The target is a RidA family protein from Sphingomonadaceae.

Target sequence: MASKPPLSPVRFAGSTAYISGQLPRGGDGKIITGDMRDQTRQALANLEAILKSEGLELADVVKVTAWITDADAMAEFNSVYREYFAEPYPTRSTIVSALVVPDALVEVEAVAYRNSK

Starting nanobody, numbered sequentially: QVQLVESGGGLVQAGGSLRLSCAASGRTSSINIMGWFRQAQGKEREFVATIILKIGITYYTNSVKGRFTISRDDATNTVYLQMNSLKPEDTAIYYCAASLEKHPMFGWLDDAYDYWGQGTQVTVSS

In silico complex, binder last:
């Protein structure tokens, strides 16, 4: 059985939450089977679960960085992304890159801000 | 200091059901995640199910999806595992675990959990 990697799921600096990159892992920690749409949905659901555990929501996200393995899947990524985020959208960088974990097509990193009001 | 006590194990025929309970006592207000693991004889302990207590989100290993349900009783600090459609391969010692971590990111790993129960045997006969 693998051990926890040396990272925090969330780290606050003041009101700003820095959230580790989310892979499309299912509940058992394995990368789910499926295409870019399936995997994006899982990665964003994982992000949302972390936000909720801190009393935050997707609307509190101000910055997203996404790594996708195939530029041709950008439209699939965006179609799912619109299901999770709404206006005003976070700022975003999207990059084509290989990922460290086999079979992963997408990884999503977020920065969120906790409003005190 | 949290203590976890499992109950509800036993012998059941294939296709049957059991409900396991895990009662938490002590400083339970600091517990954010609870889960179930199991260990069959001669095998490593494996993840079964987890629940994030505040928000009710649940996760399952693939082999139990649709058959097992993790739930909580807010009033009694008790977590349940309802096991339906049991198969001989579900035979194992079932352990309850609790974590001080708020985040579900590693809820399928043993070392994400700070407290463990003693285990309860589930035996499914063919």
């Amino acid at each position: 059985m693998a051990s926890k990697p040396p990272l925090s799921p969330v780290r606050f600096a003041g009101s700003t939450a820095y959230i580790s990159g989310q892979l499309p892992r299912g509940g058992d920690g394995k990368i789910i089977t499926g295409d870019m749409r399936d995997q994006t949905r899982q990665a964003l659901a994982n992000l949302e679960a972390i936000l909720k555990s801190e009393g935050l929501e997707l609307a509190d996200v101000v910055k997203v960085t996404a790594w996708i393995t195939d530029a041709d899947a950008m439209a699939e990524f965006n179609s799912v992304y619109r299901e999770y985020f709404a206006e005003p959208y976070p700022t975003r960088s999207t990059i084509v890159s290989a990922l460290v974990v086999p079979d992963a097509l997408v990884e999503v990193e977020a920065v969120a801000y906790r409003n005190s009001k | 200091q949290v203590q976890l006590v499992e109950s509800g194990g036993g012998l059941v025929q294939a296709g049957g059901s059991l409900r396991l309970s895990c009662a938490a006592s002590g400083r339970t207000s600091s517990i954010n995640i609870m889960g179930w693991f199991r260990q069959a004889q001669g095998k490593e302990r494996e993840f079964v199910a987890t629940i994030i207590l505040k928000i009710g989100i649940t996760y399952y290993t693939n082999s139990v999806k649709g058959r097992f349900t993790i739930s909580r009783d807010d009033a009694t600090n008790t977590v349940y595992l309802q096991m339906n459609s049991l198969k001989p391969e579900d035979t194992a010692i079932y352990y309850c675990a609790a974590s001080l971590e708020k985040h579900p990111m590693f809820g399928w790993l043993d070392d994400a959990y700070d407290y463990w129960g003693q285990g309860t045997q589930v035996t499914v006969s063919s």

All structures and outcomes here are computed predictions, untested by experiment.

## Round 1: Phe106

We begin with proline in place of Phe106, a binder CDR3 residue lying against the target's Lys4, Pro5 and Leu7. The variant shows much poorer predicted binding. No reliable pose emerges. Proline removes a broad aromatic surface and constrains the backbone, and either could be responsible.

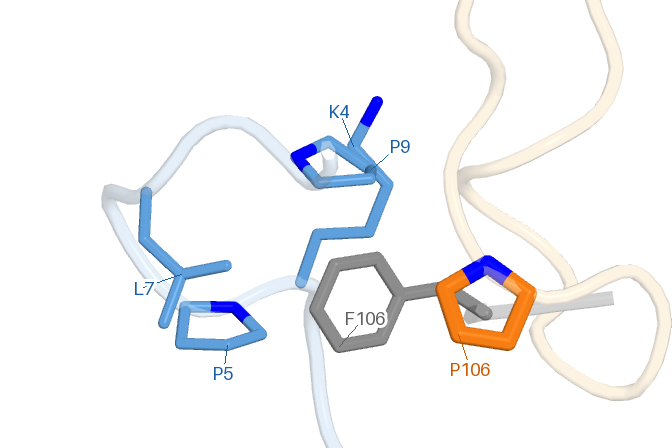
Proline in place of Phe106, overlaid on the earlier pose near Lys4, Pro5, Leu7 and Pro9, with the old side chain gray, the new orange and target residues blue. These views use one predicted model apiece and draw its polar contacts as dashes; the text counts only contacts that most of the models share.

## Round 2: Ala112

Next comes glycine in place of Ala112, a CDR3 residue that grazes the target's Lys4. The substitution is predicted to lower affinity. The faint contact remains, so the cost may lie in a more flexible loop.

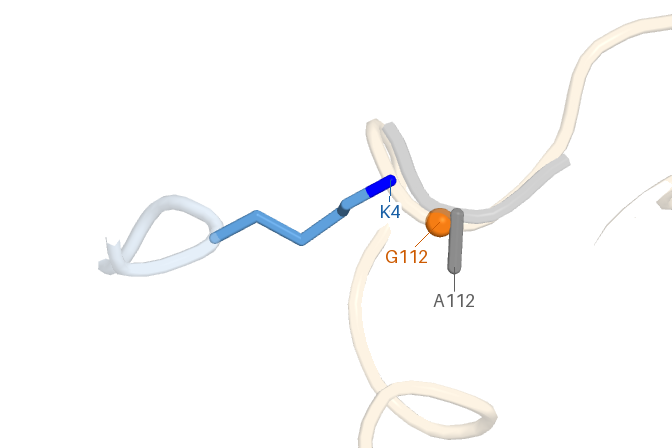
Glycine in place of Ala112, near the target's Lys4.

## Round 3: Ile55

In CDR2, consider arginine in place of Ile55, which rests against Lys52 in a target helix. Grafting it onto the best design so far loosens the modelled grip. Arginine hydrogen-bonds to the Lys52 backbone, but the binder's Ile57 and Pro104 both lose the target's Ala49. A longer side chain probably disturbs the fit along this helix.

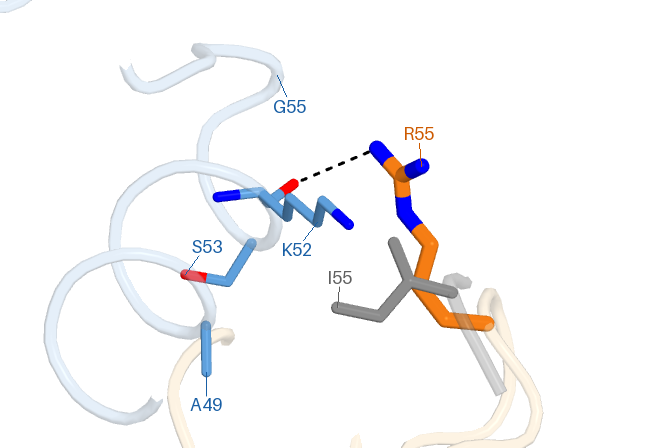
Arginine in place of Ile55, with the target's Ala49, Lys52 and Ser53.

## Round 4: Met105

Now take histidine in place of Met105, which reaches from CDR3 to the target's Leu7, Pro9, Ser20 and Ile50. This variant shows reduced binding in the prediction. Histidine gains a hydrogen bond to the target's Gln22 but loses Leu7 and Ser20. Flexible methionine seems to fill this largely nonpolar site better than a polar ring.

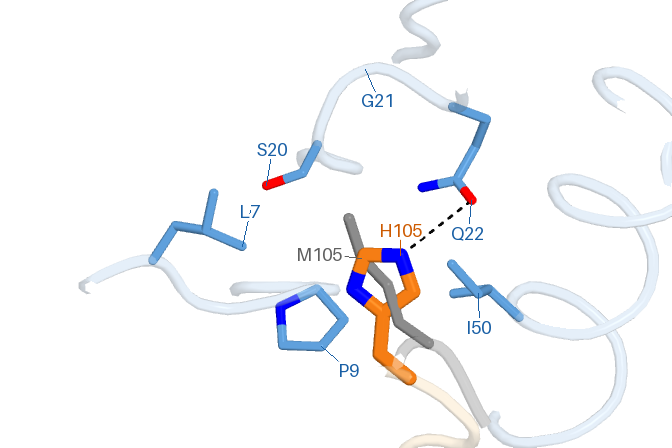
Histidine in place of Met105, among the target's Leu7, Pro9, Ser20, Gln22 and Ile50.

## Round 5: Asp110

This round puts methionine in place of Asp110, a CDR3 residue just brushing the target's Met1. The computed verdict is an improved binder, and Met110 is carried forward. It makes no lasting target contact here, so the interface offers no explanation. Removing a charge may help the loop itself.

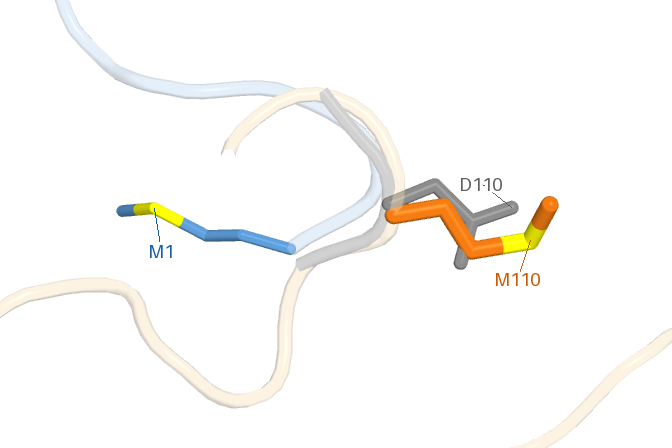
Methionine in place of Asp110, near the target's Met1.

## Round 6: Leu109

Consider proline in place of Leu109, which lies in CDR3 along the target's Ala2, Ser3 and Lys4. This binder should bind less avidly than the best design so far, by prediction. The pose shifts and proline meets the target's Asp28 instead. New contacts form elsewhere, but the binder's Pro104 and Met105 lose the target's Ile50. Leucine probably helps hold the loop against the target's N-terminal segment.

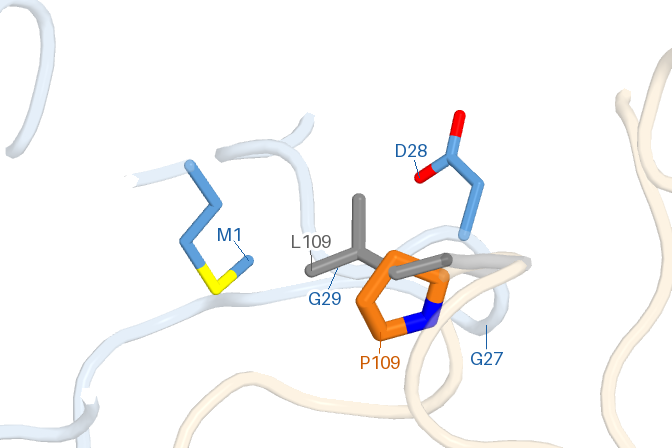
Proline in place of Leu109, with the old binder overlaid on the new pose, near the target's Met1, Gly27, Asp28 and Gly29.

## Round 7: Trp108

Next is serine in place of Trp108, a CDR3 residue covering Arg25, Asp28 and Gly29 in a target loop. The variant shows essentially unchanged predicted binding, and tryptophan stays. Serine touches only Asp28 and hydrogen-bonds to its backbone, which may offset the lost surface.

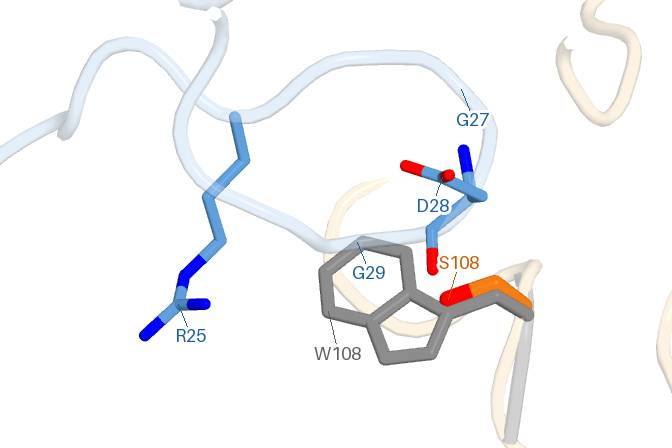
Serine in place of Trp108, beside the target's Arg25, Asp28 and Gly29.

## Round 8: Asp111

Now try glycine in place of Asp111, a CDR3 residue that contacts the target's Ser3 and Lys4 and hydrogen-bonds to the Lys4 backbone. The substitution is classed as affinity-lowering in the prediction. Glycine makes a backbone hydrogen bond with the target's Ala2 instead, while the binder's Leu109 loses Ala2 and Lys4. Aspartate likely keeps this segment aligned with the loop.

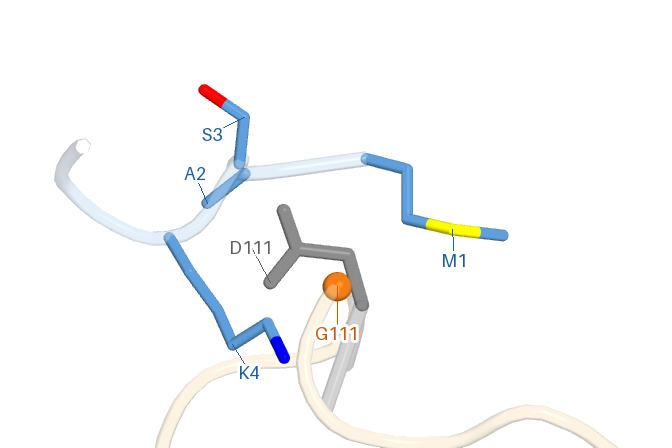
Glycine in place of Asp111, with the target's Ala2, Ser3 and Lys4.

## Round 9: Ala112

We return to the binder's Ala112, still at the fringe of the target's Lys4, with leucine in its place. Grafting it onto the best design so far improves the modelled grip, and Leu112 is kept. The Lys4 contact remains marginal, while the binder's Ile55 gains the target's Ser53. Together with the glycine result, this suggests that nonpolar bulk here supports the loop.

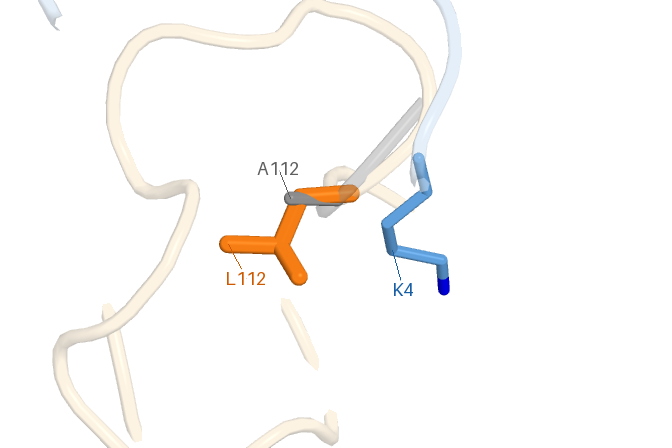
Leucine in place of Ala112, near the target's Lys4.

## Round 10: Leu109

Take glutamine in place of Leu109, which now contacts the target's Met1, Ala2 and Lys4. The variant shows sharply reduced predicted binding. Glutamine keeps only Lys4, adding a hydrogen bond to its backbone. As with proline, losing leucine's nonpolar coverage of the N-terminal segment appears costly.

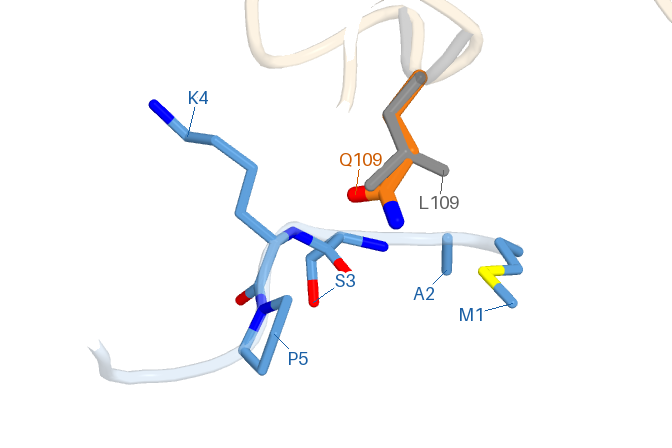
Glutamine in place of Leu109, along the target's Met1, Ala2 and Lys4.

## Round 11: Lys102

Here we put tyrosine in place of Lys102, which forms a salt bridge from CDR3 to the target's Glu54. The computed verdict is a severely impaired binder. Tyrosine hydrogen-bonds to Glu54 and, through the backbone, to the target's Ser53. However, the charge pair is gone, and the binder's His103 loses both its Glu54 hydrogen bond and its contact with the target's Val10. Lysine probably sustains this whole network.

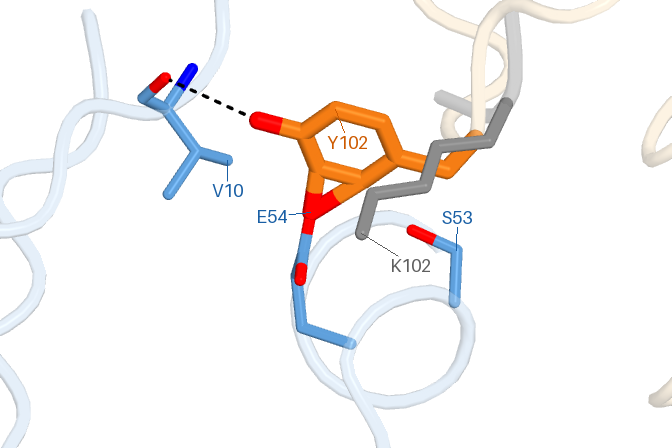
Tyrosine in place of Lys102, with the target's Val10, Ser53 and Glu54.

## Round 12: Tyr59

Consider leucine in place of Tyr59, a CDR2 residue resting on the target's Gly27. This binder is expected to bind less avidly than the best design so far. The Gly27 contact survives, leaving the drop unexplained, though leucine's shorter reach or lack of a polar tip may matter.

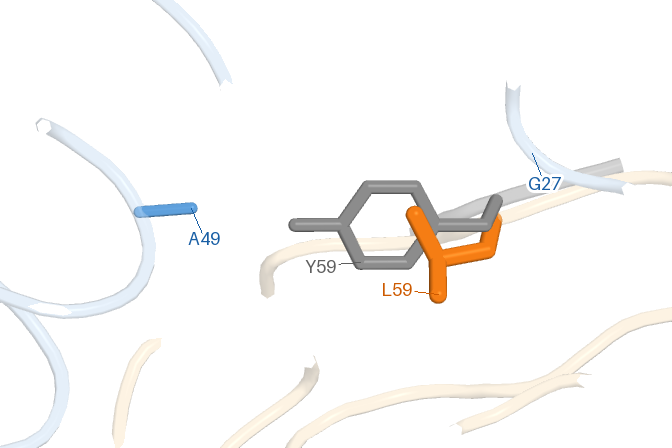
Leucine in place of Tyr59, near the target's Gly27 and Ala49.

## Round 13: Met110

Next is phenylalanine in place of Met110, which by now leans against the target's Met1. The variant shows poorer predicted binding. Phenylalanine finds no stable partner and the pose shifts. Despite some new contacts, the binder's Met105 loses the target's Ile50, and Phe106 loses Lys4. A rigid ring may be harder to accommodate than flexible methionine.

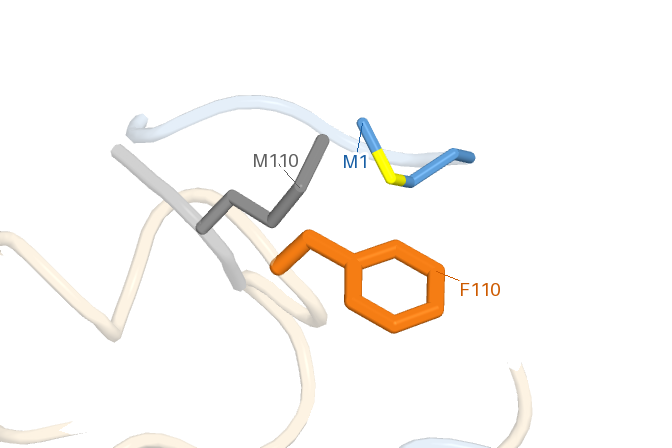
Phenylalanine in place of Met110, near the target's Met1.

## Round 14: Ile55

Now take tryptophan in place of Ile55, currently touching the target's Lys52 and Ser53. The substitution is predicted to lower affinity greatly. Tryptophan keeps both contacts, reaches the target's Gly55 and hydrogen-bonds to the Lys52 backbone. Yet the binder's Ile57 loses the target's Ala49, just as with arginine, suggesting that large side chains crowd the helix.

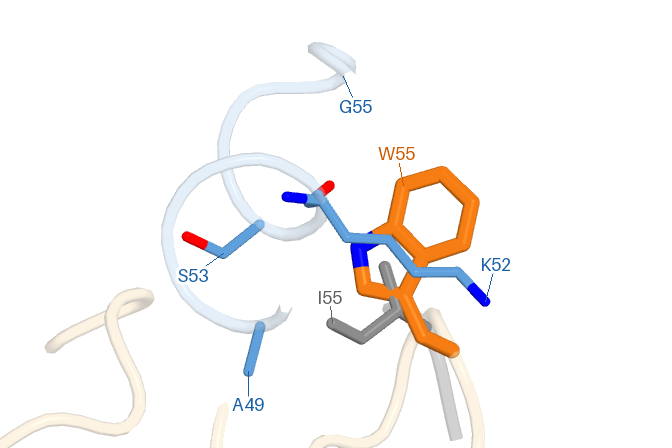
Tryptophan in place of Ile55, with the target's Ala49, Lys52, Ser53 and Gly55.

## Round 15: Glu101

We try leucine in place of Glu101, a CDR3 residue that began with a salt bridge to the target's Lys4 but now only skims Pro9. Grafting it onto the best design so far greatly loosens the modelled grip. Leucine grazes Lys4, and the binder's Ile55 and Leu109 lose the target's Ser53 and Met1, respectively. These changes hardly explain so large a drop, but negative charge near Lys4 may matter even without a steady salt bridge.

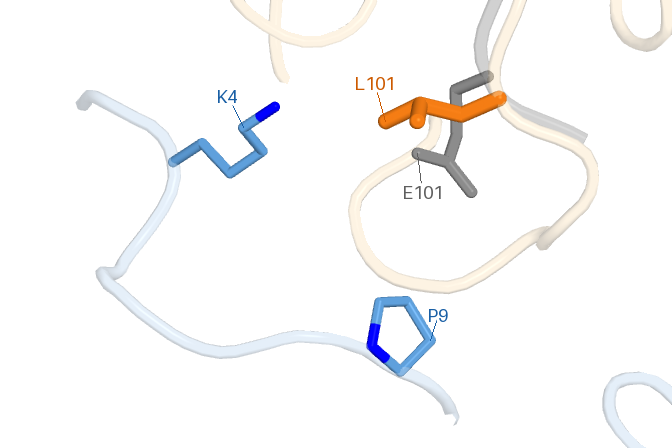
Leucine in place of Glu101, near the target's Lys4 and Pro9.

## Round 16: Gly107

Consider threonine in place of Gly107, a CDR3 residue with no persistent target contact. The variant shows improved predicted binding, and Thr107 is retained. Threonine lightly touches the target's Gly27, and the binder's Pro104 gains the target's Ser53. Replacing glycine may steady the loop in a useful shape.

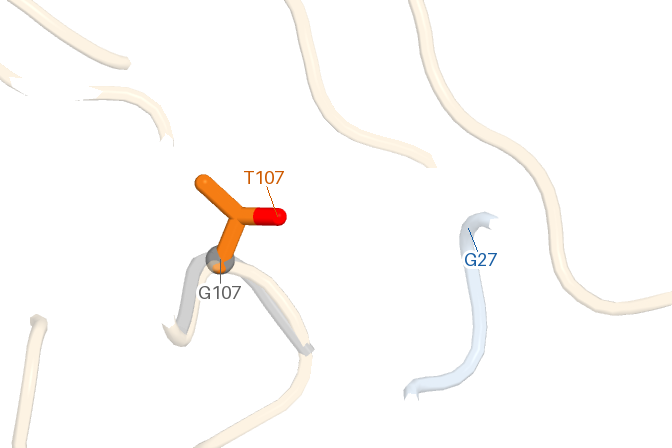
Threonine in place of Gly107, near the target's Gly27.

## Round 17: Trp108

Next comes tyrosine in place of Trp108, still covering the target's Arg25, Asp28 and Gly29. The computed verdict is a roughly equivalent binder, so tryptophan remains. Tyrosine keeps Asp28 and Gly29 but loses Arg25. Serine also did without Arg25, so that contact seems dispensable.

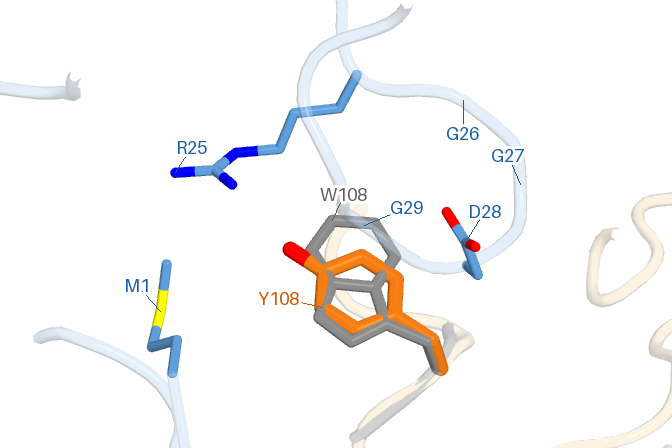
Tyrosine in place of Trp108, beside the target's Arg25, Asp28 and Gly29.

## Round 18: Tyr59

This round puts arginine in place of Tyr59, again resting on the target's Gly27. This binder is expected to bind about as avidly as the best design so far, and tyrosine stays. Arginine preserves the Gly27 contact, while the binder's Met105 gains the target's Leu7 and Leu112 loses Lys4. Unlike leucine, arginine shares tyrosine's long reach and polar end, which may be what counts.

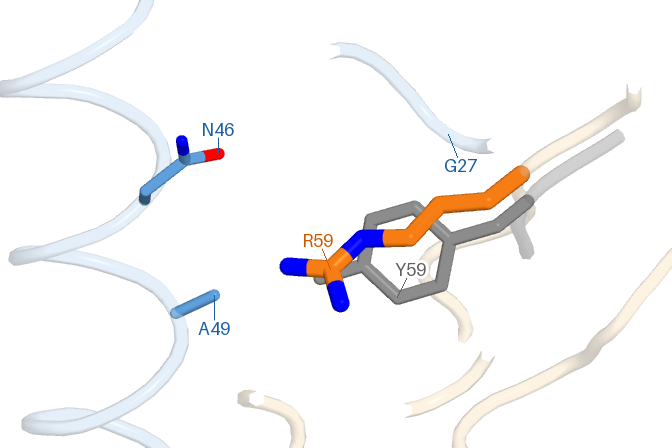
Arginine in place of Tyr59, near the target's Gly27, Asn46 and Ala49.

## The resulting design

The best design overall carries Thr107, Met110 and Leu112. Its interface is modelled with confidence, and it is predicted to bind far better than the starting nanobody.

Final sequence: QVQLVESGGGLVQAGGSLRLSCAASGRTSSINIMGWFRQAQGKEREFVATIILKIGITYYTNSVKGRFTISRDDATNTVYLQMNSLKPEDTAIYYCAASLEKHPMFTWLMDLYDYWGQGTQVTVSS

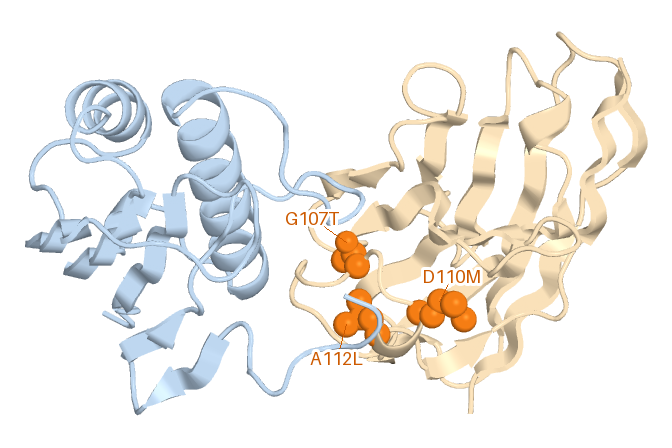
The final complex, with the target pale blue, the binder pale orange and the substituted side chains as orange spheres.

## What the target wants

The predictions favor preserving the CDR3 contacts that carry the interface. Positive Lys102 and hydrogen-bonding His103 engage the target's Glu54. Pro104 and flexible, nonpolar Met105 meet the target's Ile50. Aromatic Phe106, aliphatic Leu109 and backbone-binding Asp111 hold the target's N-terminal segment around Lys4, with acidic Glu101 nearby.

In CDR2, they favor compact isoleucine at 55 against the target's helix, and a long, polar-tipped side chain at 59. Binder position 108 accepts small and aromatic residues alike. The predicted gains come from CDR3 positions that initially had little target contact: threonine at 107, methionine at 110 and leucine at 112.

On the binder, the predictions argue against proline at 106 or 109, glycine at 111 or 112, large residues at 55, phenylalanine at 110 and removing the charges at 101 or 102. They also discourage trading nonpolar contact for a hydrogen bond at 105 or 109.